# Fitting a helical minibinder to GreA

This site on the bacterial transcription elongation factor GreA poses a mixed chemical problem. Its helices present charged side chains, while nearby strands and loops expose nonpolar surface and backbone groups. A binder has to cover the greasy parts without leaving polar groups stripped of water and unpaired.

Target sequence: MKEAKKKLENEIRKLGRELKAEIPKALKTAAAMGDLSENADYQAAKERQSFLQVRLAQLRERLATLSMVNLSKIPTDKVSYGSKVVLLDLDTDKEVTYKLVSSEESNVKEGLISTASPIGQSLMGREEGDEVQIRTPGGIKNYEIVQFTTLHDG

Starting 92-residue minibinder: PTPAQATKVFLVMIKKEAKENEELKKLYEMFDKFYKELKETKKDKEKYIEVLRKYMKIMEENKDKFILLETPLHEQILKVYDAIKEELKALE

Backbone model:
């Protein structure tokens, strides 16, 4: 937890600097090129800006949560931060288990997935028996929530 | 946007984080290779179609990895995929 918080603070500082210093310079430089095929550079800088804004908001929210976890505010009957979720992959009939964590705590190899990932976001606030669909290259992945725990259970 | 343009956006989005994250580094390398292969086709339409089909399949084979990424990255990957599909539809 102490290392995760420090890592989070460092990432917030690093990305904040990029957003305040590097992104404005990149946008200005790309815009000044005029009629060159720099649409990609300007568009990429705009997309990086959007990405950083969302990511910083999420990281700041996670920092607040890590500093002040309050079990009474975590629902007991819905998937939430810290939930361990058993999913049935309706396309393959195989079960997979993930634990919903912050991006800083994520480790896909160990089944720790970010609440800010598409699968994490689709699971937040859901209940047993709910089906979730996630758009992917080539189709839609379908999952059913078989069961889950909350931080109250553990 | 063209497949090359959408791919360049993705590469810029993750470049810095890929230096410190092994999973993102692998993704960076995969999309960087796609971008380079697209540019190597120059004006050869048949090679261009071949590269597009090759990477469309590679993206489909890796879809389970993409849903674990941060949502903005996943959304940009979908934009690359959609750009490939639209380009192939226009060329066929």
């Amino acid at each position: 937890m102490k290392e995760a918080k420090k890592k989070l603070e460092n990432e917030i500082r690093k990305l904040g600097r990029e957003l305040k210093a590097e992104i404005p310079k990149a946008l200005k430089t790309a815009a000044a090129m005029g009629d060159l095929s720099e649409n990609a550079d300007y568009q990429a800088a705009k997309e990086r800006q959007s990405f950083l804004q969302v990511r910083l908001a999420q990281l700041r929210e996670r920092l607040a949560t890590l500093s002040m976890v309050n079990l009474s505010k975590i629902p007991t009957d819905k998937v939430s931060y810290g939930s361990k979720v058993v999913l049935l992959d309706l396309d393959t009939d195989k079960e997979v288990t993930y634990k919903l964590v912050s991006s800083e705590e994520s480790n896909v190899k160990e089944g720790l997935i970010s609440t800010a990932s598409p699968i994490g976001q689709s699971l937040m606030g859901r209940e047993e028996g709910d089906e979730v669909q996630i758009r992917t290259p080539g189709g839609i992945k379908n999952y059913e929530i078989v069961q889950f725990t909350t931080l109250h259970d553990g | 946007p063209t497949p090359a343009q959408a791919t360049k956006v993705f590469l810029v989005m993750i470049k810095k984080e890929a230096k410190e994250n092994e999973e993102l580094k692998k993704l960076y390398e995969m999309f960087d290779k796609f971008y380079k292969e697209l540019k190597e086709t120059k004006k050869d339409k048949e090679k261009y179609i071949e590269v597009l089909r090759k990477y469309m399949k590679i993206m489909e084979e890796n879809k389970d990895k993409f849903i674990l990424l941060e949502t903005p990255l996943h959304e940009q990957i979908l934009k690359v995929y959609d750009a490939i599909k639209e380009e192939l539809k226009a060329l066929e």

All structures and binding changes here are computed predictions, not laboratory measurements. Each step mutates the baseline, the best design so far, and is compared with it.

## The rim and center of the interface

Step 1, p.Lys63Ile/p.Glu70Arg, ranks far worse. In the baseline, Lys63 on the binder's helix 3 rests against target Thr136 and Lys141, while Glu70, in the following loop, hydrogen-bonds to target Ser103 and Ser114. The mutations remove one charge and reverse another, but the variant has no reliable pose to show which matters.

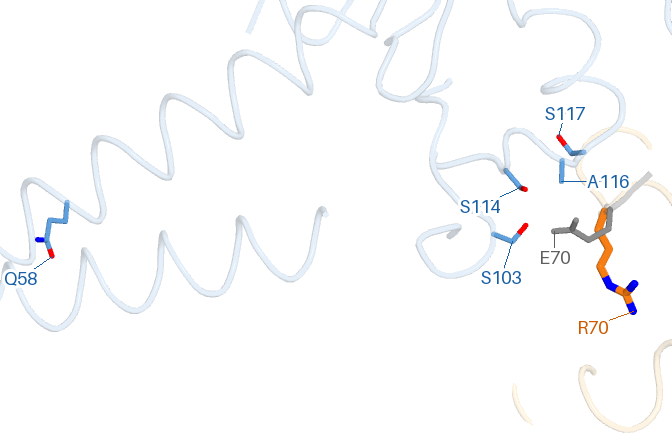
The p.Glu70Arg site near target Ser103 and Ser114, with the old side chain gray, the new one orange and target residues blue. The close-ups each come from a single predicted structure, whose polar contacts are dashed; a bond that most other predictions lack is treated as absent in the text.

Step 2, p.Tyr81Trp, is predicted to be tolerated, with essentially no change in rank. On helix 4, tryptophan covers target Pro137 and Gly138 as tyrosine does, but lacks its hydrogen bond to the Gly138 backbone. The broader ring may compensate. The baseline keeps Tyr81.

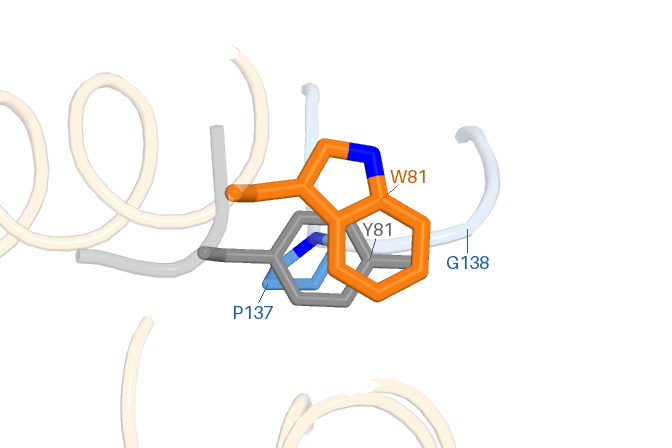
The p.Tyr81Trp site beside target Pro137 and Gly138.

Step 3, p.Leu68Phe, is strongly favored by the calculation and becomes the baseline. Leucine, at the end of helix 3, touches target Tyr98 and Val108. Phenylalanine keeps both and also reaches Ile113 and Ile119, probably filling this hydrophobic patch more completely. Binder Glu60 loses its packing against target Gly138, apparently an affordable loss.

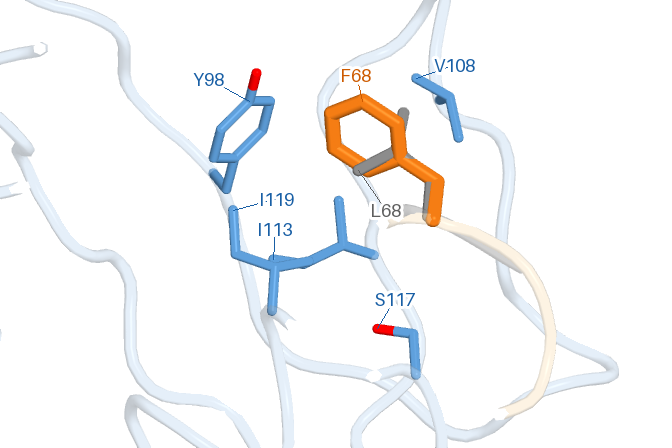
The p.Leu68Phe site among target Tyr98, Val108, Ile113 and Ile119.

## Around the target's Pro137 loop

For step 4, p.Tyr81Phe, the prediction is weaker binding. Both rings lie on target Pro137 and Gly138, and binder Glu70 even gains a salt bridge to target Arg55, so the contacts do not explain the decline. Since tryptophan is tolerated, this position may prefer a larger ring or one bearing a polar group.

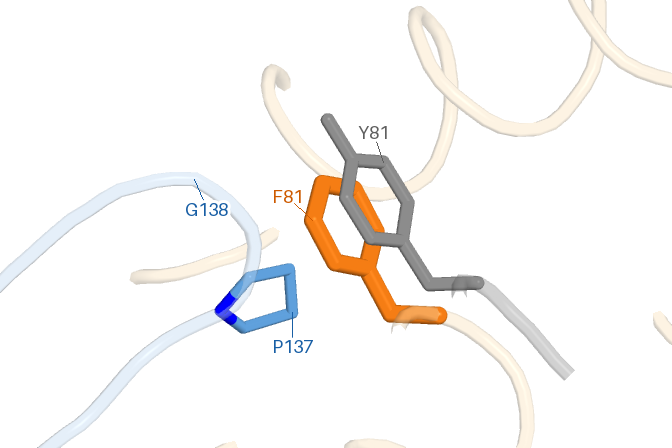
The p.Tyr81Phe site beside target Pro137 and Gly138.

Step 5, p.Lys63Phe/p.Leu78His, is predicted to be very damaging. Baseline Lys63 contacts target Thr136 and Pro137, and Leu78 on helix 4 lies along Arg135, Thr136 and Pro137. A bulky ring could crowd this stretch, and histidine is more polar than leucine, but no dependable complex emerges to test either idea.

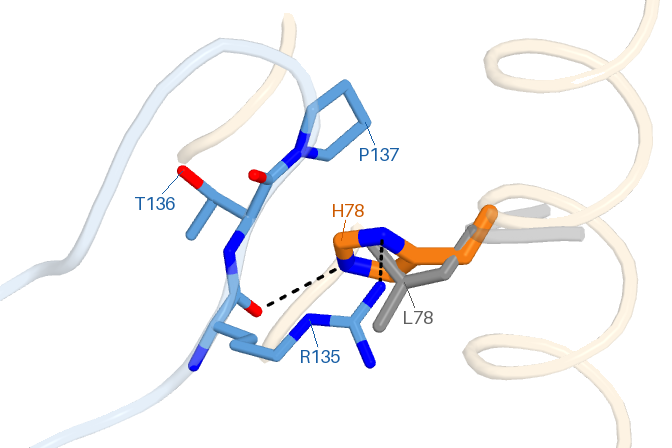
The p.Leu78His site beside target Arg135, Thr136 and Pro137.

Step 6, p.Val12Ile/p.Tyr81Leu, ranks much worse. Val12 on helix 1 ordinarily meets target Ala44. The variant enlarges it while removing the ring over target Pro137 and Gly138. Its placement is uncertain, and the two effects cannot be separated.

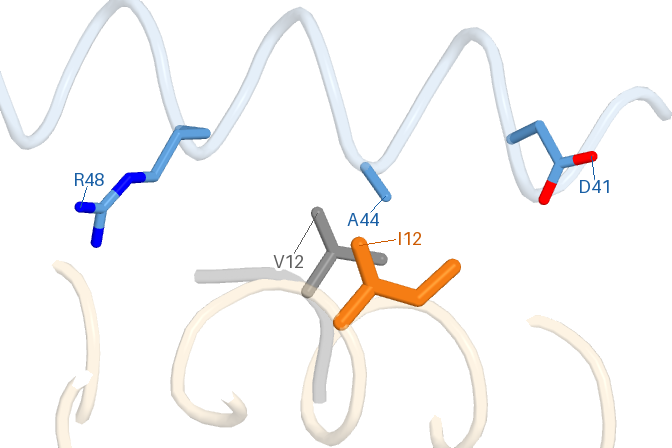
The p.Val12Ile site near target Asp41, Ala44 and Arg48.

The calculation strongly disfavors step 7, p.Ile14Trp/p.Thr71Val/p.His74Ile/p.Tyr81Asn. Binder position 14 makes no steady contact either way. On helix 4, Thr71's hydrogen bonds to target Ala116 and Gln121 give way to valine packing on Pro118 and Gln121. Ile74 keeps histidine's contact with target Pro118 and adds Pro137, but loses the bond to the Arg135 backbone. Asn81 bonds to the target's Pro137 backbone but leaves Gly138. Lost hydrogen bonds are a plausible cost, since nonpolar side chains cannot replace them, though no single mutation is isolated.

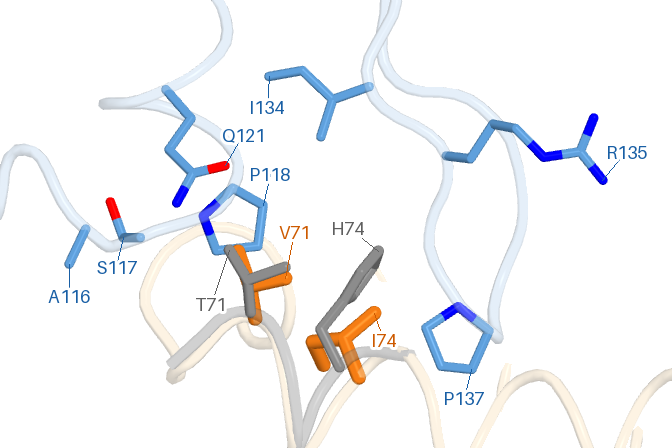
The p.Thr71Val/p.His74Ile sites near target Ala116, Pro118, Gln121 and Arg135.

## The flanking helices and the central loop

Step 8, p.Phe66Glu/p.Glu70Ile, also ranks far below the baseline, where Phe66 on helix 3 covers target Pro137 and Glu70 bonds to Ser103. A carboxylate is a poor match for a proline ring, and isoleucine's side chain cannot hydrogen-bond. With no trustworthy pose, both explanations remain conjecture.

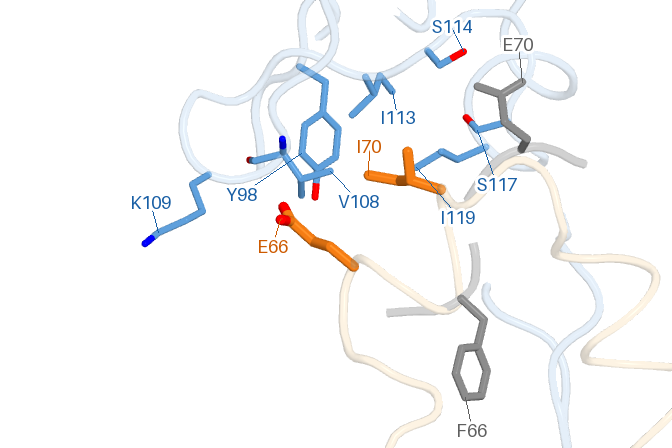
The p.Phe66Glu/p.Glu70Ile variant laid onto the baseline pose, with target Tyr98, Val108, Ser114 and Ile119.

Step 9, p.Val9Leu/p.Glu20Ala/p.Glu60Ala/p.Asp82Ala, is predicted to bind much more weakly. In the baseline, Val9 meets target Gln43 and Ala44, and Glu60 only grazes the Pro137 loop. Binder Glu20 and Asp82 form salt bridges with target Lys14 and Arg135, respectively. Alanine can make neither, which may contribute, but the variant cannot be placed with confidence.

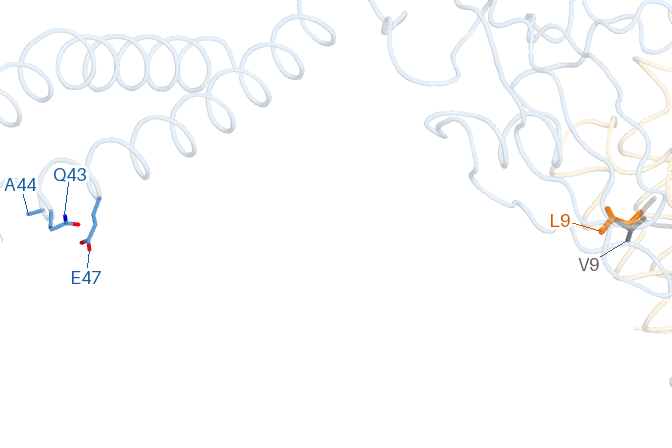
The p.Val9Leu site near target Gln43, Ala44 and Glu47.

Step 10, p.Lys8Glu/p.Phe66Trp/p.Phe68Tyr/p.Leu73Lys, ranks about level and is not carried forward. Trp66 still covers target Pro137, while Tyr68 keeps phenylalanine's partners and adds a hydrogen bond to target Tyr98. Binder position 8 loses a faint contact with target Asp41, and position 73 still has no steady partner. The pose shifts, and helix 1 loses contacts with target Ala44 and Glu22, so gains and losses may cancel.

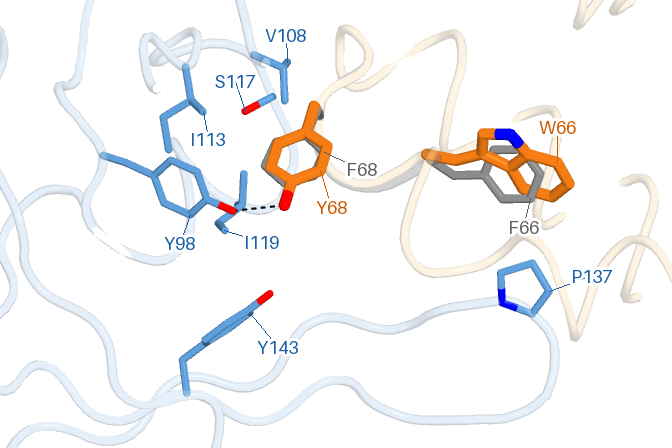
The p.Phe66Trp/p.Phe68Tyr sites with target Tyr98, Val108, Ile119 and Pro137.

Step 11, p.Met59Tyr/p.Asp64Tyr/p.Ile67Ser/p.Asp82Trp, is heavily disfavored by the calculation. Baseline Met59 and Asp64 merely brush target Pro137 and Lys141, whereas Ile67 packs against Ile119 and Ile134 and shares a backbone hydrogen bond with Ile119. Serine offers little nonpolar surface, and tryptophan cannot replace Asp82's salt bridge to target Arg135. Either loss could matter, but the pose is too uncertain to say.

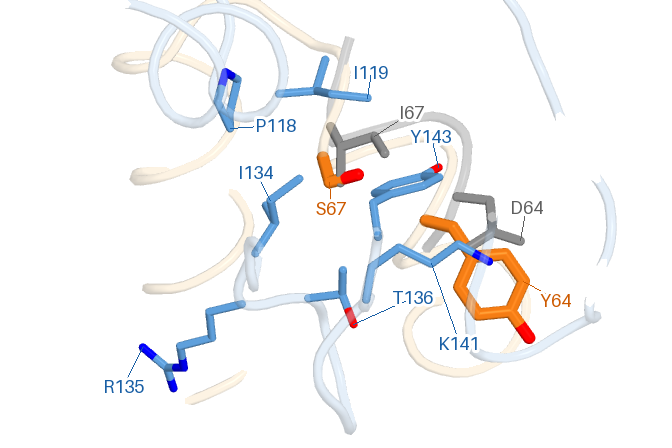
The p.Asp64Tyr/p.Ile67Ser sites laid onto the baseline pose, near target Ile119, Ile134 and Lys141.

Step 12, p.Met13Tyr/p.Phe68Tyr, ranks worse. Where Met13 on helix 1 has no steady partner, tyrosine reaches target Ala44, Glu47 and Arg48. Tyr68 again keeps its hydrophobic contacts and bonds to target Tyr98. These gains leave the outcome unexplained, a reminder that added contacts need not improve a design.

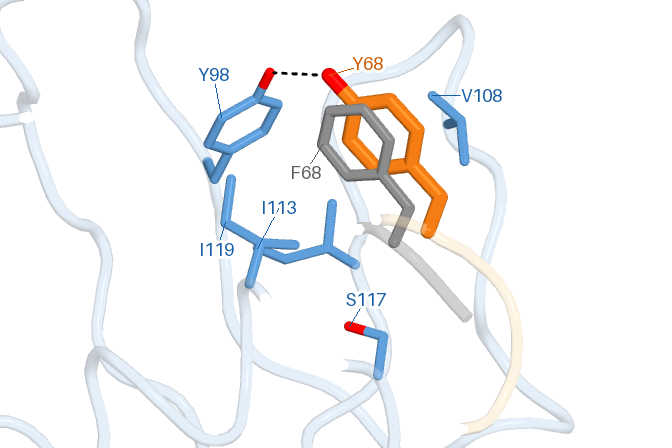
The p.Phe68Tyr site among target Tyr98, Val108, Ile113 and Ile119.

Step 13, p.Leu69Ala, is predicted to be highly damaging. Leucine, in the loop between helices 3 and 4, only skims target Ala116, Ser117 and Pro118, and alanine still skims the latter two. So small a difference hardly accounts for the result. Leu69 may instead support the loop that positions binder Phe68 and Thr71.

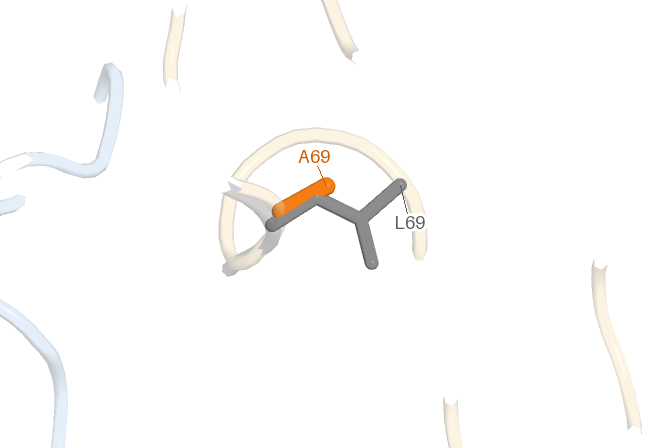
The p.Leu69Ala site, with no target residue close enough to be drawn.

## Across helices 1, 3 and 4

Step 14, p.Met13Leu/p.Met59Leu/p.Lys63Ala/p.Tyr81Trp, is predicted to be advantageous, and all four mutations enter the baseline. Leu13 lightly touches target Arg48, though binder Glu17 loses both its salt bridge there and its like-charge approach to target Glu18. Leu59 packs against target Pro137, which methionine only grazes. Ala63 keeps target Thr136 but releases Pro137, and Trp81 preserves tyrosine's contacts. A closer fit around this loop may help, but the credit belongs to the set.

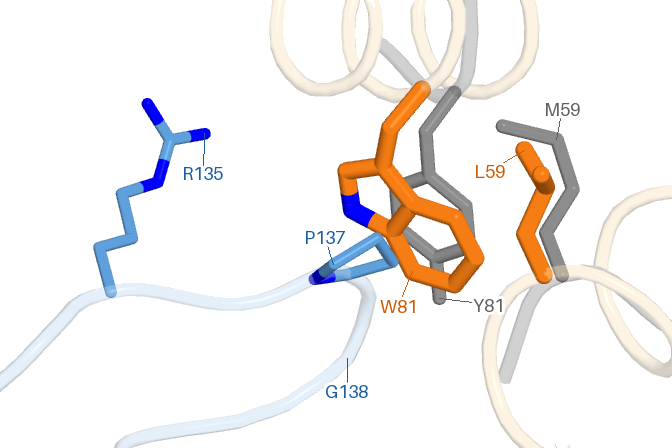
The p.Met59Leu/p.Tyr81Trp sites near target Arg135, Pro137 and Gly138.

Step 15, p.Ala4Gln/p.Glu70Pro, is predicted to bind more tightly and becomes the baseline. Binder position 4, on helix 1, has no steady target contact before or after. Pro70 trades glutamate's hydrogen bond to target Ser103 for a light touch on Ala116. Elsewhere, binder Leu13 settles against target Arg48, and Glu17 and Glu20 gain salt bridges to Arg48 and Lys14. Proline may stiffen the loop in a useful shape, although its effect is not isolated.

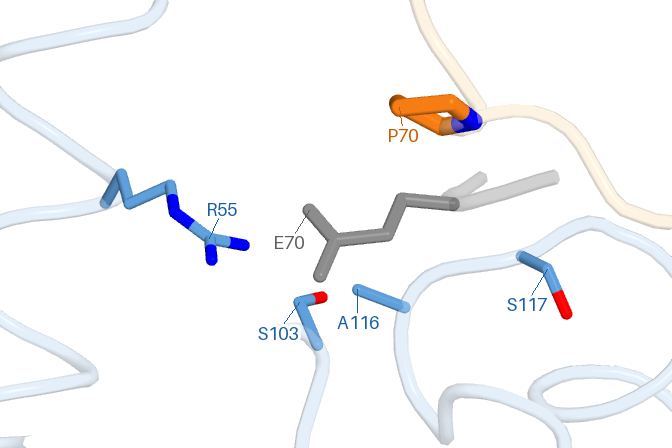
The p.Glu70Pro site near target Ser103, Ala116 and Ser117.

Step 16, p.Phe66Tyr/p.Trp81Gln, ranks far worse. Tyr66 stays on target Pro137, like phenylalanine. Gln81 touches Pro137 and bonds to its backbone, but gives up tryptophan's cover of Gly138. The resemblance to Asn81 suggests that a hydrogen bond cannot replace the ring, though both amides come with other mutations.

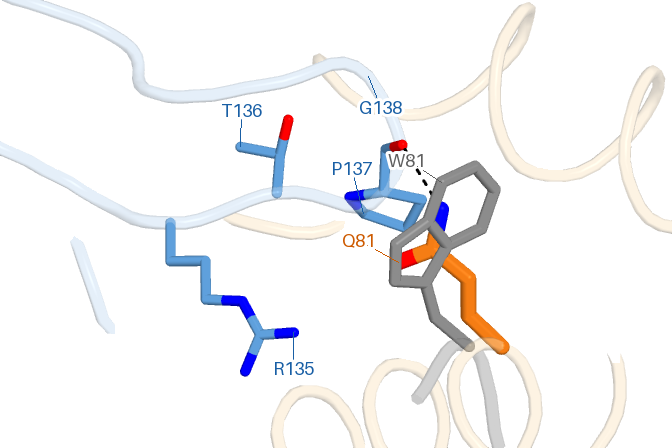
The p.Trp81Gln site near target Arg135, Pro137 and Gly138.

## The whole interface

The best design comes from step 15 and carries p.Ala4Gln/p.Met13Leu/p.Met59Leu/p.Lys63Ala/p.Leu68Phe/p.Glu70Pro/p.Tyr81Trp. It ranks far better than the start, and its interface is predicted with confidence.

Final sequence: PTPQQATKVFLVLIKKEAKENEELKKLYEMFDKFYKELKETKKDKEKYIEVLRKYMKILEENADKFIFLPTPLHEQILKVWDAIKEELKALE

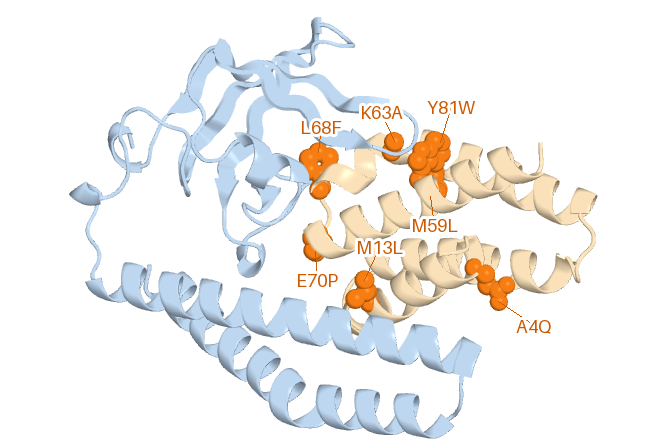
The final complex, with the target pale blue, the binder pale orange and side chains that differ from the start as orange spheres.

The predictions most clearly favor phenylalanine at binder position 68, against target Tyr98, Val108, Ile113 and Ile119, and leucine at position 69. Over target Pro137 and Gly138, they favor tryptophan or tyrosine at binder position 81.

Other preferences rest on combined mutations and modelled contacts. Around the target's Pro137 loop, the best design uses Leu59, a small Ala63, an aromatic Phe66 and Leu78. Its Ile67 meets target Ile119 and Ile134, Pro70 sits in the connecting loop, and Thr71 and His74 supply hydrogen bonds to the target backbone. Aliphatic binder residues at 9, 12 and 13 face the target's helices, while acids at 17, 20 and 82 pair with target Arg48, Lys14 and Arg135.

The calculations argue against trimming binder Leu69 or replacing residue 81 with phenylalanine. More tentatively, they discourage nonaromatic residues at 81, bulky hydrophobic ones at 63, and sacrificing the binder's hydrogen bonds at 71 and 74 or its salt bridges at 20 and 82.